# Design review: a minibinder against an Hpt domain protein

The target was the Hpt domain-containing protein of Roseibacillus ishigakijimensis, possibly a single domain of it.

Target sequence: MTMDDLIDEDYLQSLGGREDEEIGLVLEDFLSGLPDSAHSLRQRLEAGERERVREEAHALKGSARMCGFAAIGNKAAELEEMAAGGQALPEGEQWSEDVVKLGEATQRALR

Starting minibinder, 93 residues: SLLEKFIEILFNNEEFEENFDEFIDAAIALLEIYLQSKGREEAIEELELIKKLAREKIDELSKSPNGSNSIAKNYLIVFFIKLHKWINRLKQQ

In silico complex, binder last:
């Protein structure tokens, strides 16, 4: 697990880099809200609400990738693909904990 | 204003959650048409205003997080960043 796995640095630079005040605030807003997104997806997974899982994972994938957060985006993309493809869905608590940990690692990498 | 109504439509529409990519693309396309007759500086000013409104709504949603708000917030983050990139392109011309 490397910096390149967590954050697409070239992409971030194309937005104006970490030092761009407006970008920095949005990145922090995404990460501060990530536990709420993870909690919602946990609830959908526990309820077996496959289409809602797909929708929420799709939204999370899109925002994470637009922020340059590659690992979080890929994690969400995997869930979206499983939900869309009819595959067995992951256990909600474990999936949620994994995403929160990725967010924490990403936060540390942003400094 | 028209821009404020545009933002309200974006995140008060349940189709927004299901058709996110198409909805955002359509919104950008409509903004391109609207701004086509404007000068570069005026277009930047209008886009900066929309971006500010999107920022304000992201902040509002962050104060009241729940499952339904996380989808809307994620879509607004995508929209904000697309606007940011668009403004940067205009400033580079």

The site was mostly helical. The binder's fifth helix ran from target Ser37 and Glu56, past Ala59 and Ser63, to a hydrophobic patch formed by Leu15, Val26, Phe30, Met66 and Cys67. Its fourth helix faced target Glu22 and Asp29.

All structures and binding outcomes here were predicted by a model, and none was measured experimentally. Each mutant was made from, and compared with, the best design so far, called the parent.

## I71P

Binder Ile71, in the fifth helix, rested against target Glu56 and Ala59. With proline there, the model judged binding less likely. Pro71 only grazed those residues, so lost packing may have been responsible, along with proline's tendency to disturb helices.

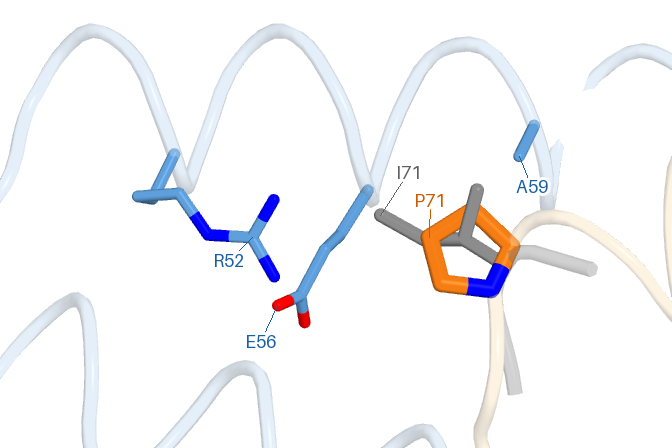
I71P near target Arg52, Glu56 and Ala59, with the old side chain gray, the new one orange and target residues blue. These views use one predicted model apiece and draw its polar contacts as dashes; the description keeps to bonds found in a majority of the models.

## G67S, N74H and N88R

Along the binder's fifth helix, Gly67 skimmed target Ser40, Asn74 touched Ala59 and hydrogen-bonded to Ser63, and Asn88 brushed Leu15. This mutant was predicted more likely to bind and became the parent.

His74 kept asparagine's contacts, reached target Phe30 and Leu60, and hydrogen-bonded to Ser37. Ser67 bonded to target Arg44, while Arg88 lay against Leu15 and bonded to the Ser14 backbone. Each larger side chain reached further, and any could have contributed.

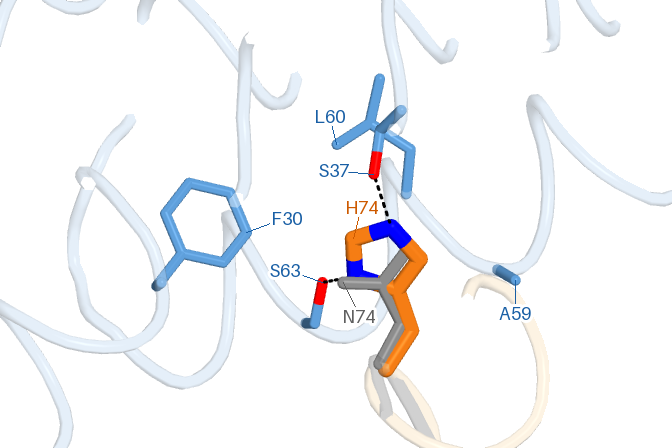
N74H among target Phe30, Ser37, Ala59, Leu60 and Ser63.

## F11V and Y75M

Phe11, in the binder's first helix, had no stable target contact, and Tyr75, in the fifth, touched target Ala59. Predicted binding became more likely, and both edits were kept.

Neither new residue held a target contact, but binder Phe20 settled against target His58 and Ala59. Meanwhile Ser67 lost target Arg44, and His74 lost Phe30. Smaller side chains may have let the binder's helices resettle, though the contacts gave no direct explanation.

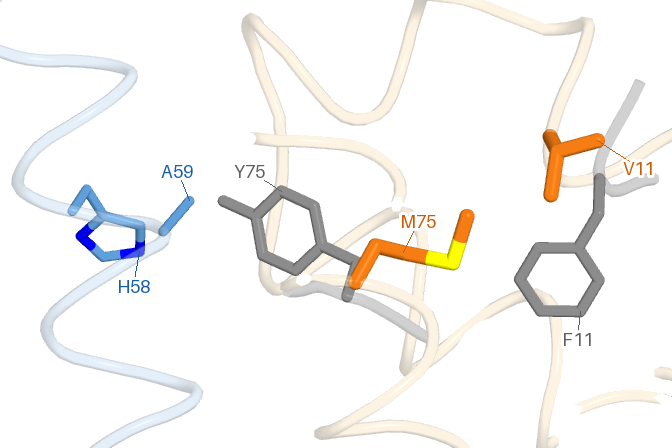
Y75M and F11V, shown with target His58 and Ala59.

## R55K and I71K

Arg55, in the binder's fourth helix, touched target Leu25 and formed a salt bridge with Asp29, while Ile71 covered target Glu55, Glu56 and Ala59. By the model, the double lysine mutant was less likely to bind.

Lys55 preserved the bridge. Lys71 paired with target Glu55, but left Ala59 and approached the positive Arg52, which lost its bridge to binder Glu17. Repulsion and lost packing plausibly outweighed the new pairing.

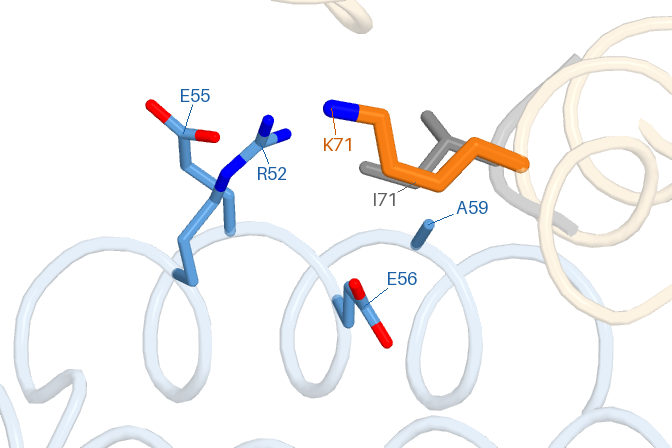
I71K beside target Arg52, Glu55, Glu56 and Ala59.

## S70I

Binder Ser70, early in the fifth helix, made only glancing contact with target Ser37. Isoleucine raised the predicted likelihood of binding and was carried forward.

Ile70 lay against target Asp36 and Ser37. Nearby, binder Ser67 gained hydrogen bonds to target Arg52 and Glu56, and binder Ser68 to Arg52. The branched side chain probably filled spare room and steadied this end of the helix. Even polar residues can offer a surface for nonpolar packing.

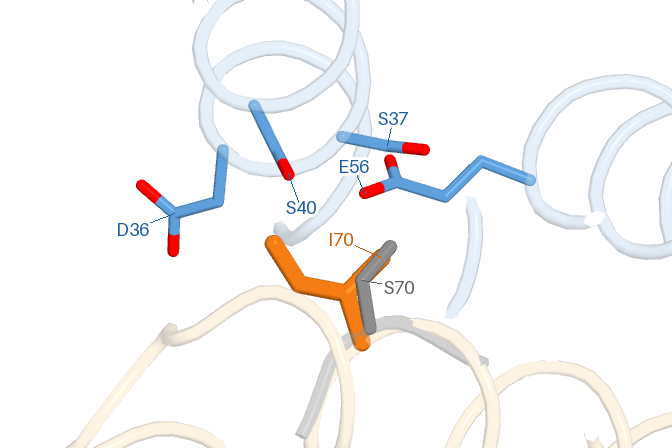
S70I with target Asp36, Ser37, Ser40 and Glu56.

## K51N, S67D and F80M

Binder Lys51 formed a salt bridge with target Glu22, Ser67 bonded to target Arg52 and Glu56, and Phe80 touched Glu22 and Val26. The modelled chance of binding hardly moved, so the parent stayed.

Asn51 lost its bridge, Asp67 made one with target Arg52, and Met80 retained only Val26. Gains and losses may have cancelled, or each may have mattered little.

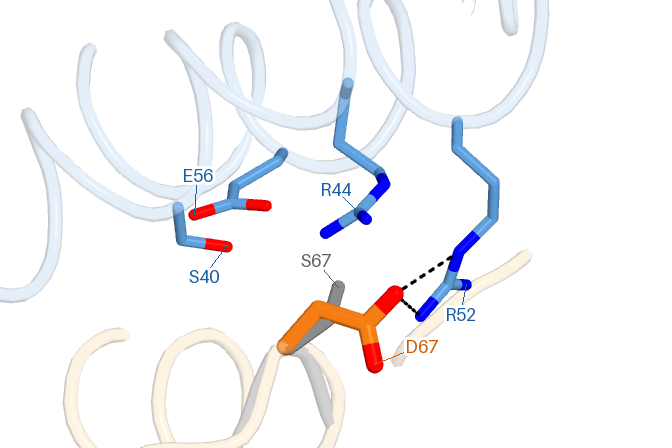
S67D near target Ser40, Arg44, Arg52 and Glu56.

## S67G and R88S

At opposite ends of the binder's fifth helix, Ser67 bonded to target Arg52 and Glu56, and Arg88 engaged target Ser14 and Leu15. The mutant was computed to be about as likely to bind as the parent and was not kept.

Gly67 merely skimmed target Ser40 and Arg44, and Ser88 had no lasting contact. These outer hydrogen bonds thus seemed dispensable, which hinted that His74 mattered most in the earlier triple edit.

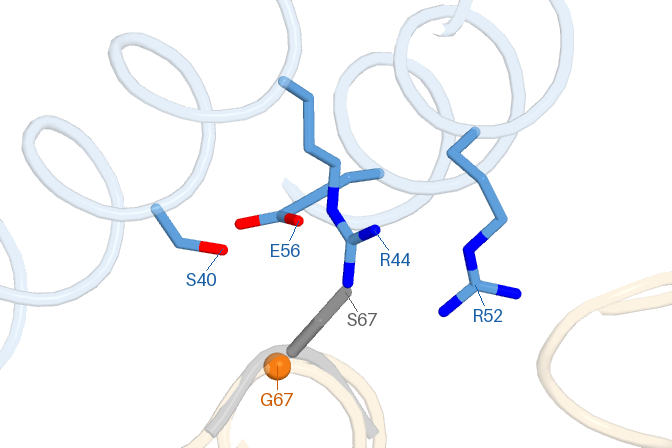
S67G with target Ser40, Arg44, Arg52 and Glu56.

## E18D, D21L and H74T

Binder Glu18 sat near target Glu55, and binder Asp21 hydrogen-bonded to target His58. His74 bonded to target Ser37 and Ser63 while touching Ala59 and Leu60. The model found this mutant far less likely to bind.

Thr74 touched only Ser63, and Leu21 lost His58. Asp18 bridged to target Arg54 but lay near the target's negative Glu51 and Glu55. Threonine was probably too short to replace histidine, although the other edits could have shared the blame.

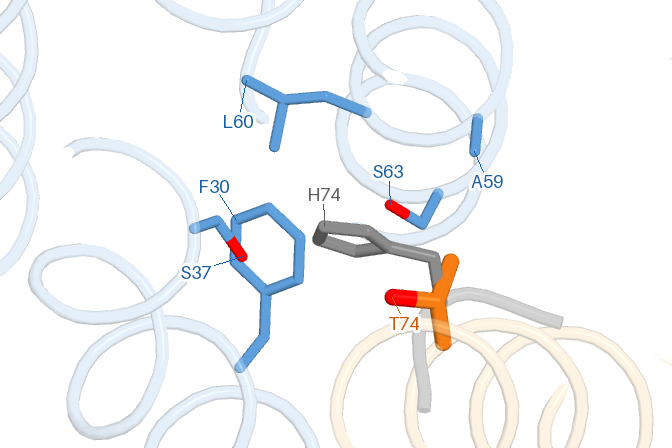
H74T among target Phe30, Ser37, Ala59, Leu60 and Ser63.

## E17R, K51Y and S68N

Binder Glu17 and Lys51 formed salt bridges with target Arg52 and Glu22 respectively, and binder Ser68 hydrogen-bonded to Arg52. Together the edits lowered the predicted chance of binding.

Arg17 paired with target Glu55 but put positive charge beside Arg52. Tyr51 touched Glu22 without a charge to offer, while Asn68 kept its bond. Giving up the original charge pairs was a plausible cause.

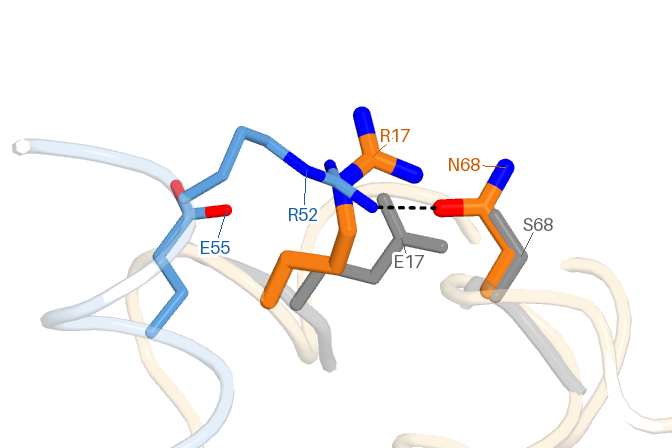
E17R and S68N beside target Arg52 and Glu55.

## R55K, I71K and H74N

In the parent, Arg55 met target Leu25 and Asp29, Ile71 covered target Glu55, Glu56 and Ala59, and His74 spanned Ser37 and Ser63. Binding was less likely for this mutant, according to the model.

Lys55 still bridged to Asp29. Asn74 bonded to target Ser37 and touched Phe30, but lost Ala59, Leu60 and Ser63. Lys71 paired with target Glu56 near the positive Arg44. Poorer coverage around Ala59 may have been the cost.

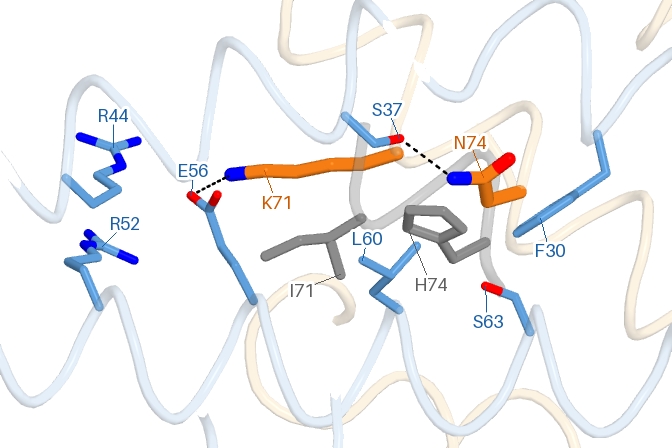
H74N and I71K with target Phe30, Ser37, Arg44, Glu56 and Ser63.

## R55K

Binder Arg55, which leaned on target Leu25 and bridged to Asp29, was now edited alone. Predicted binding was essentially unchanged, and the parent was retained.

Lys55 lost Leu25 but held the bridge, so either positive side chain appeared adequate. By inference, the earlier losses involving R55K came from I71K and, where present, perhaps H74N.

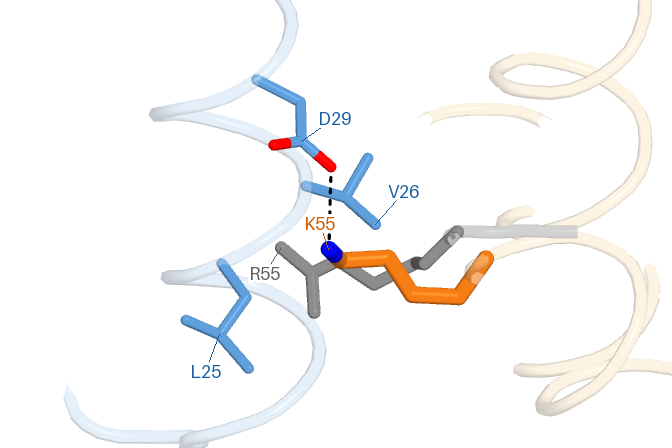
R55K facing target Leu25, Val26 and Asp29.

## F20V, K51L and K82E

Phe20, in the binder's third helix, lay against target His58 and Ala59. Binder Lys51 bridged to target Glu22, and Lys82 grazed Met66. The model rated the mutant less likely to bind.

Val20 and Leu51 both lost hold of the target, while Glu82 rested on Met66. Because an earlier mutant had shed the Lys51 bridge without net harm, the missing aromatic ring was a reasonable but unproven suspect.

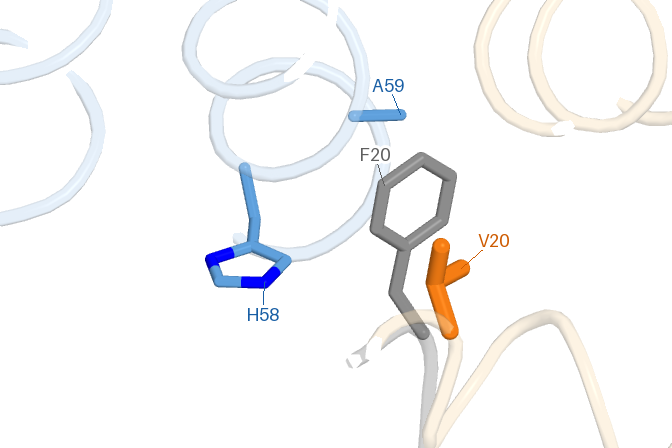
F20V opposite target His58 and Ala59.

## V78K

Val78, midway along the binder's fifth helix, sat against target Ser63 and Met66. Lysine made predicted binding less likely. It kept Met66 but lost Ser63, suggesting that a compact nonpolar residue suited this uncharged surface better than a long side chain with an unpaired charge.

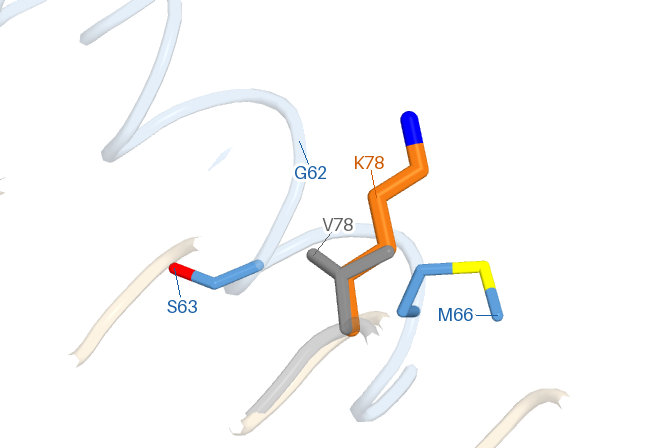
V78K near target Gly62, Ser63 and Met66.

## E18P, R55K and I70T

Glu18, in the binder's second helix, lay near target Glu55. Binder Arg55 met target Leu25 and Asp29, and Ile70 covered Asp36 and Ser37. The computed likelihood of binding fell sharply.

Lys55 kept its bridge, but Thr70 lost Asp36, and the hydrogen bonds that had arrived with S70I disappeared. Proline may also have distorted the second helix, an effect that could not be separated from that of I70T.

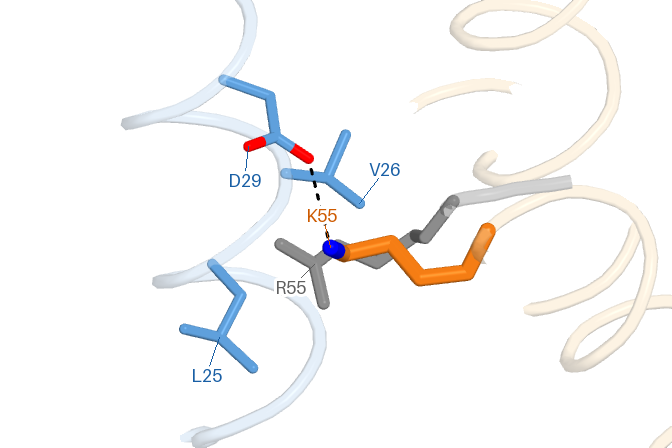
R55K alongside target Leu25, Val26 and Asp29.

## I58L, S62A and H74Y

On the binder's fourth helix, Ile58 touched target Asp29 and Ser62 brushed Asp36, while His74, on the fifth, linked target Ser37 and Ser63. This mutant was far less likely to bind in the model, and it docked differently.

Tyr74 lay against target Val26, Phe30, Ser63, Met66 and Cys67 and hydrogen-bonded to Asp29. Binder Leu58 and Ala62 had no stable contact. Tyrosine may have been too large for histidine's place, displacing the binder.

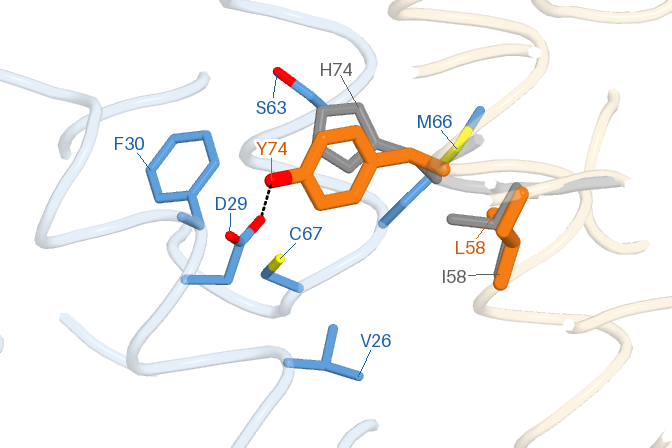
H74Y and I58L, with the old binder overlaid on the new pose, near target Val26, Asp29, Phe30, Ser63, Met66 and Cys67.

## E48D

Glu48, in the binder's fourth helix, sat close to the similarly charged target Glu22. Shortening it made no real difference to predicted binding, and the edit was dropped. Asp48 remained near Glu22, so any repulsion presumably persisted.

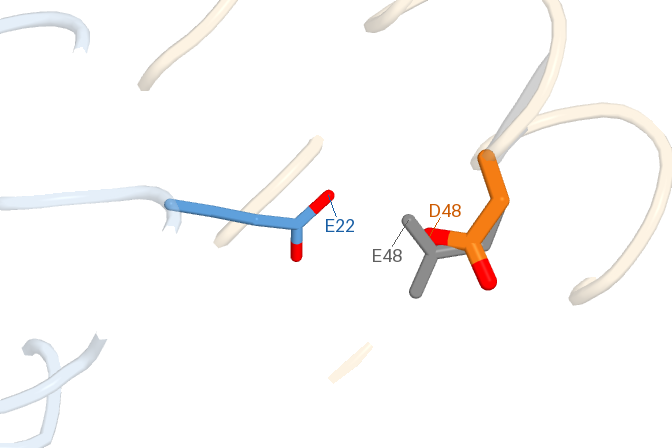
E48D beside target Glu22.

## S67T

Binder Ser67 hydrogen-bonded to target Arg52 and Glu56. With threonine, the model found binding about equally likely, and the parent stood. Thr67 bonded to target Ser40 and Arg44 instead. A choice of polar partners may explain part of this position's tolerance, though the glycine mutant had managed without such bonds.

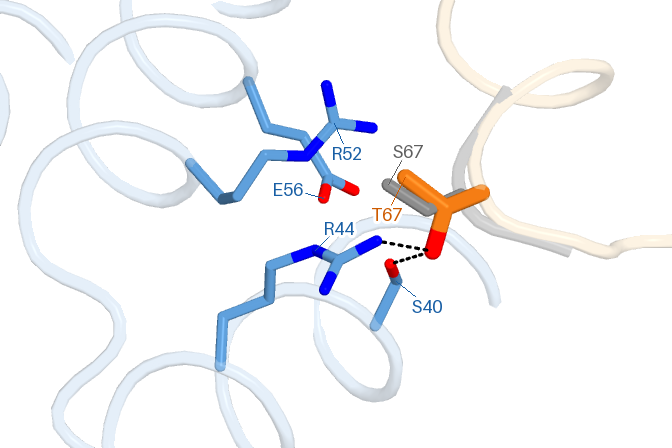
S67T among target Ser40, Arg44, Arg52 and Glu56.

## I70T, I71Y and I77D

Binder Ile70 covered target Asp36 and Ser37, Ile71 met target Glu55, Glu56 and Ala59, and Ile77 nestled against Val26, Phe30 and Ser63. Replacing all three left the mutant far less likely to bind, by the model.

Thr70 kept only Ser37, and Tyr71 only Ala59. Asp77 lost the hydrophobic contacts and sat near the target's negative Asp29. That charge was probably costly, but packing thinned at every edited position.

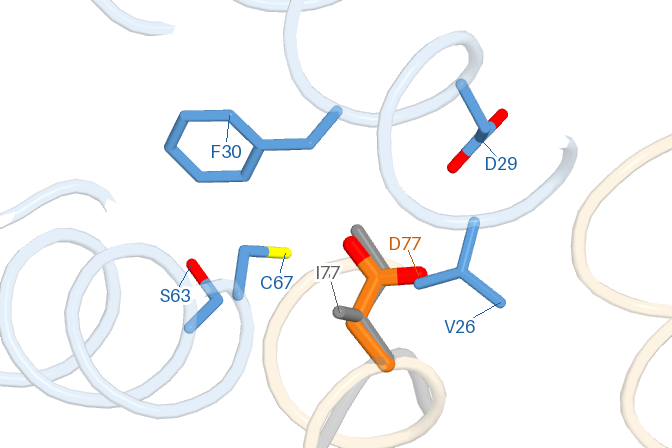
I77D with target Val26, Asp29, Phe30, Ser63 and Cys67.

## The final design and what the target wants

The best design was the S70I mutant, which also carried F11V, G67S, N74H, Y75M and N88R. It was predicted far more likely to bind than the start, and its interface was modelled with confidence.

Final sequence: SLLEKFIEILVNNEEFEENFDEFIDAAIALLEIYLQSKGREEAIEELELIKKLAREKIDELSKSPNSSNIIAKHMLIVFFIKLHKWIRRLKQQ

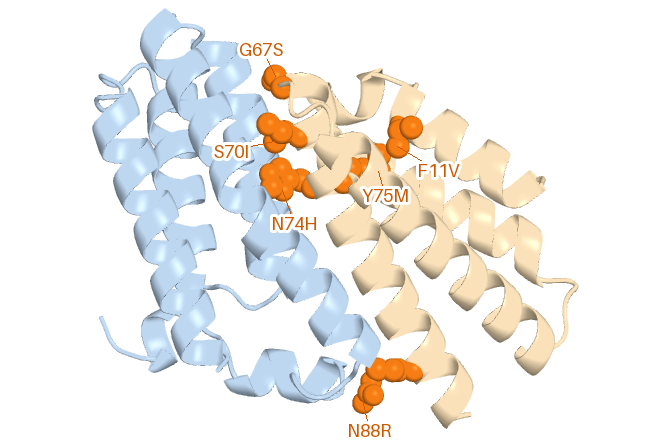
The final complex, with the target pale blue, the binder pale orange and side chains that differ from the start as orange spheres.

The predictions favored an interface carried by the binder's fifth helix. At its center, His74 fitted against target Ala59 and Leu60 while hydrogen-bonding to Ser37 and Ser63. Mutants with threonine, asparagine or tyrosine there all fared worse, though each carried other edits.

Around it, the model preferred branched nonpolar side chains. Single edits supported Ile70 against target Asp36 and Ser37, Ile71 against Glu56 and Ala59, and Val78 against Ser63 and Met66. Binder Ile77 and Ile81 covered the hydrophobic patch, and binder Phe20 supplied an aromatic ring at target His58. That evidence was weaker, since Ile77 and Phe20 changed only in combinations and Ile81 was never edited.

At the edges, the favored design paired a positive residue at binder position 55 with target Asp29, and binder Glu17 with target Arg52. Binder positions 48, 67 and 88 tolerated the replacements tried. The predictions argued against proline at binder position 71 and lysine at 78 and, less directly, against lysine at 71, aspartate at 77 and threonine at 70. New salt bridges did not rescue mutants that gave up central packing.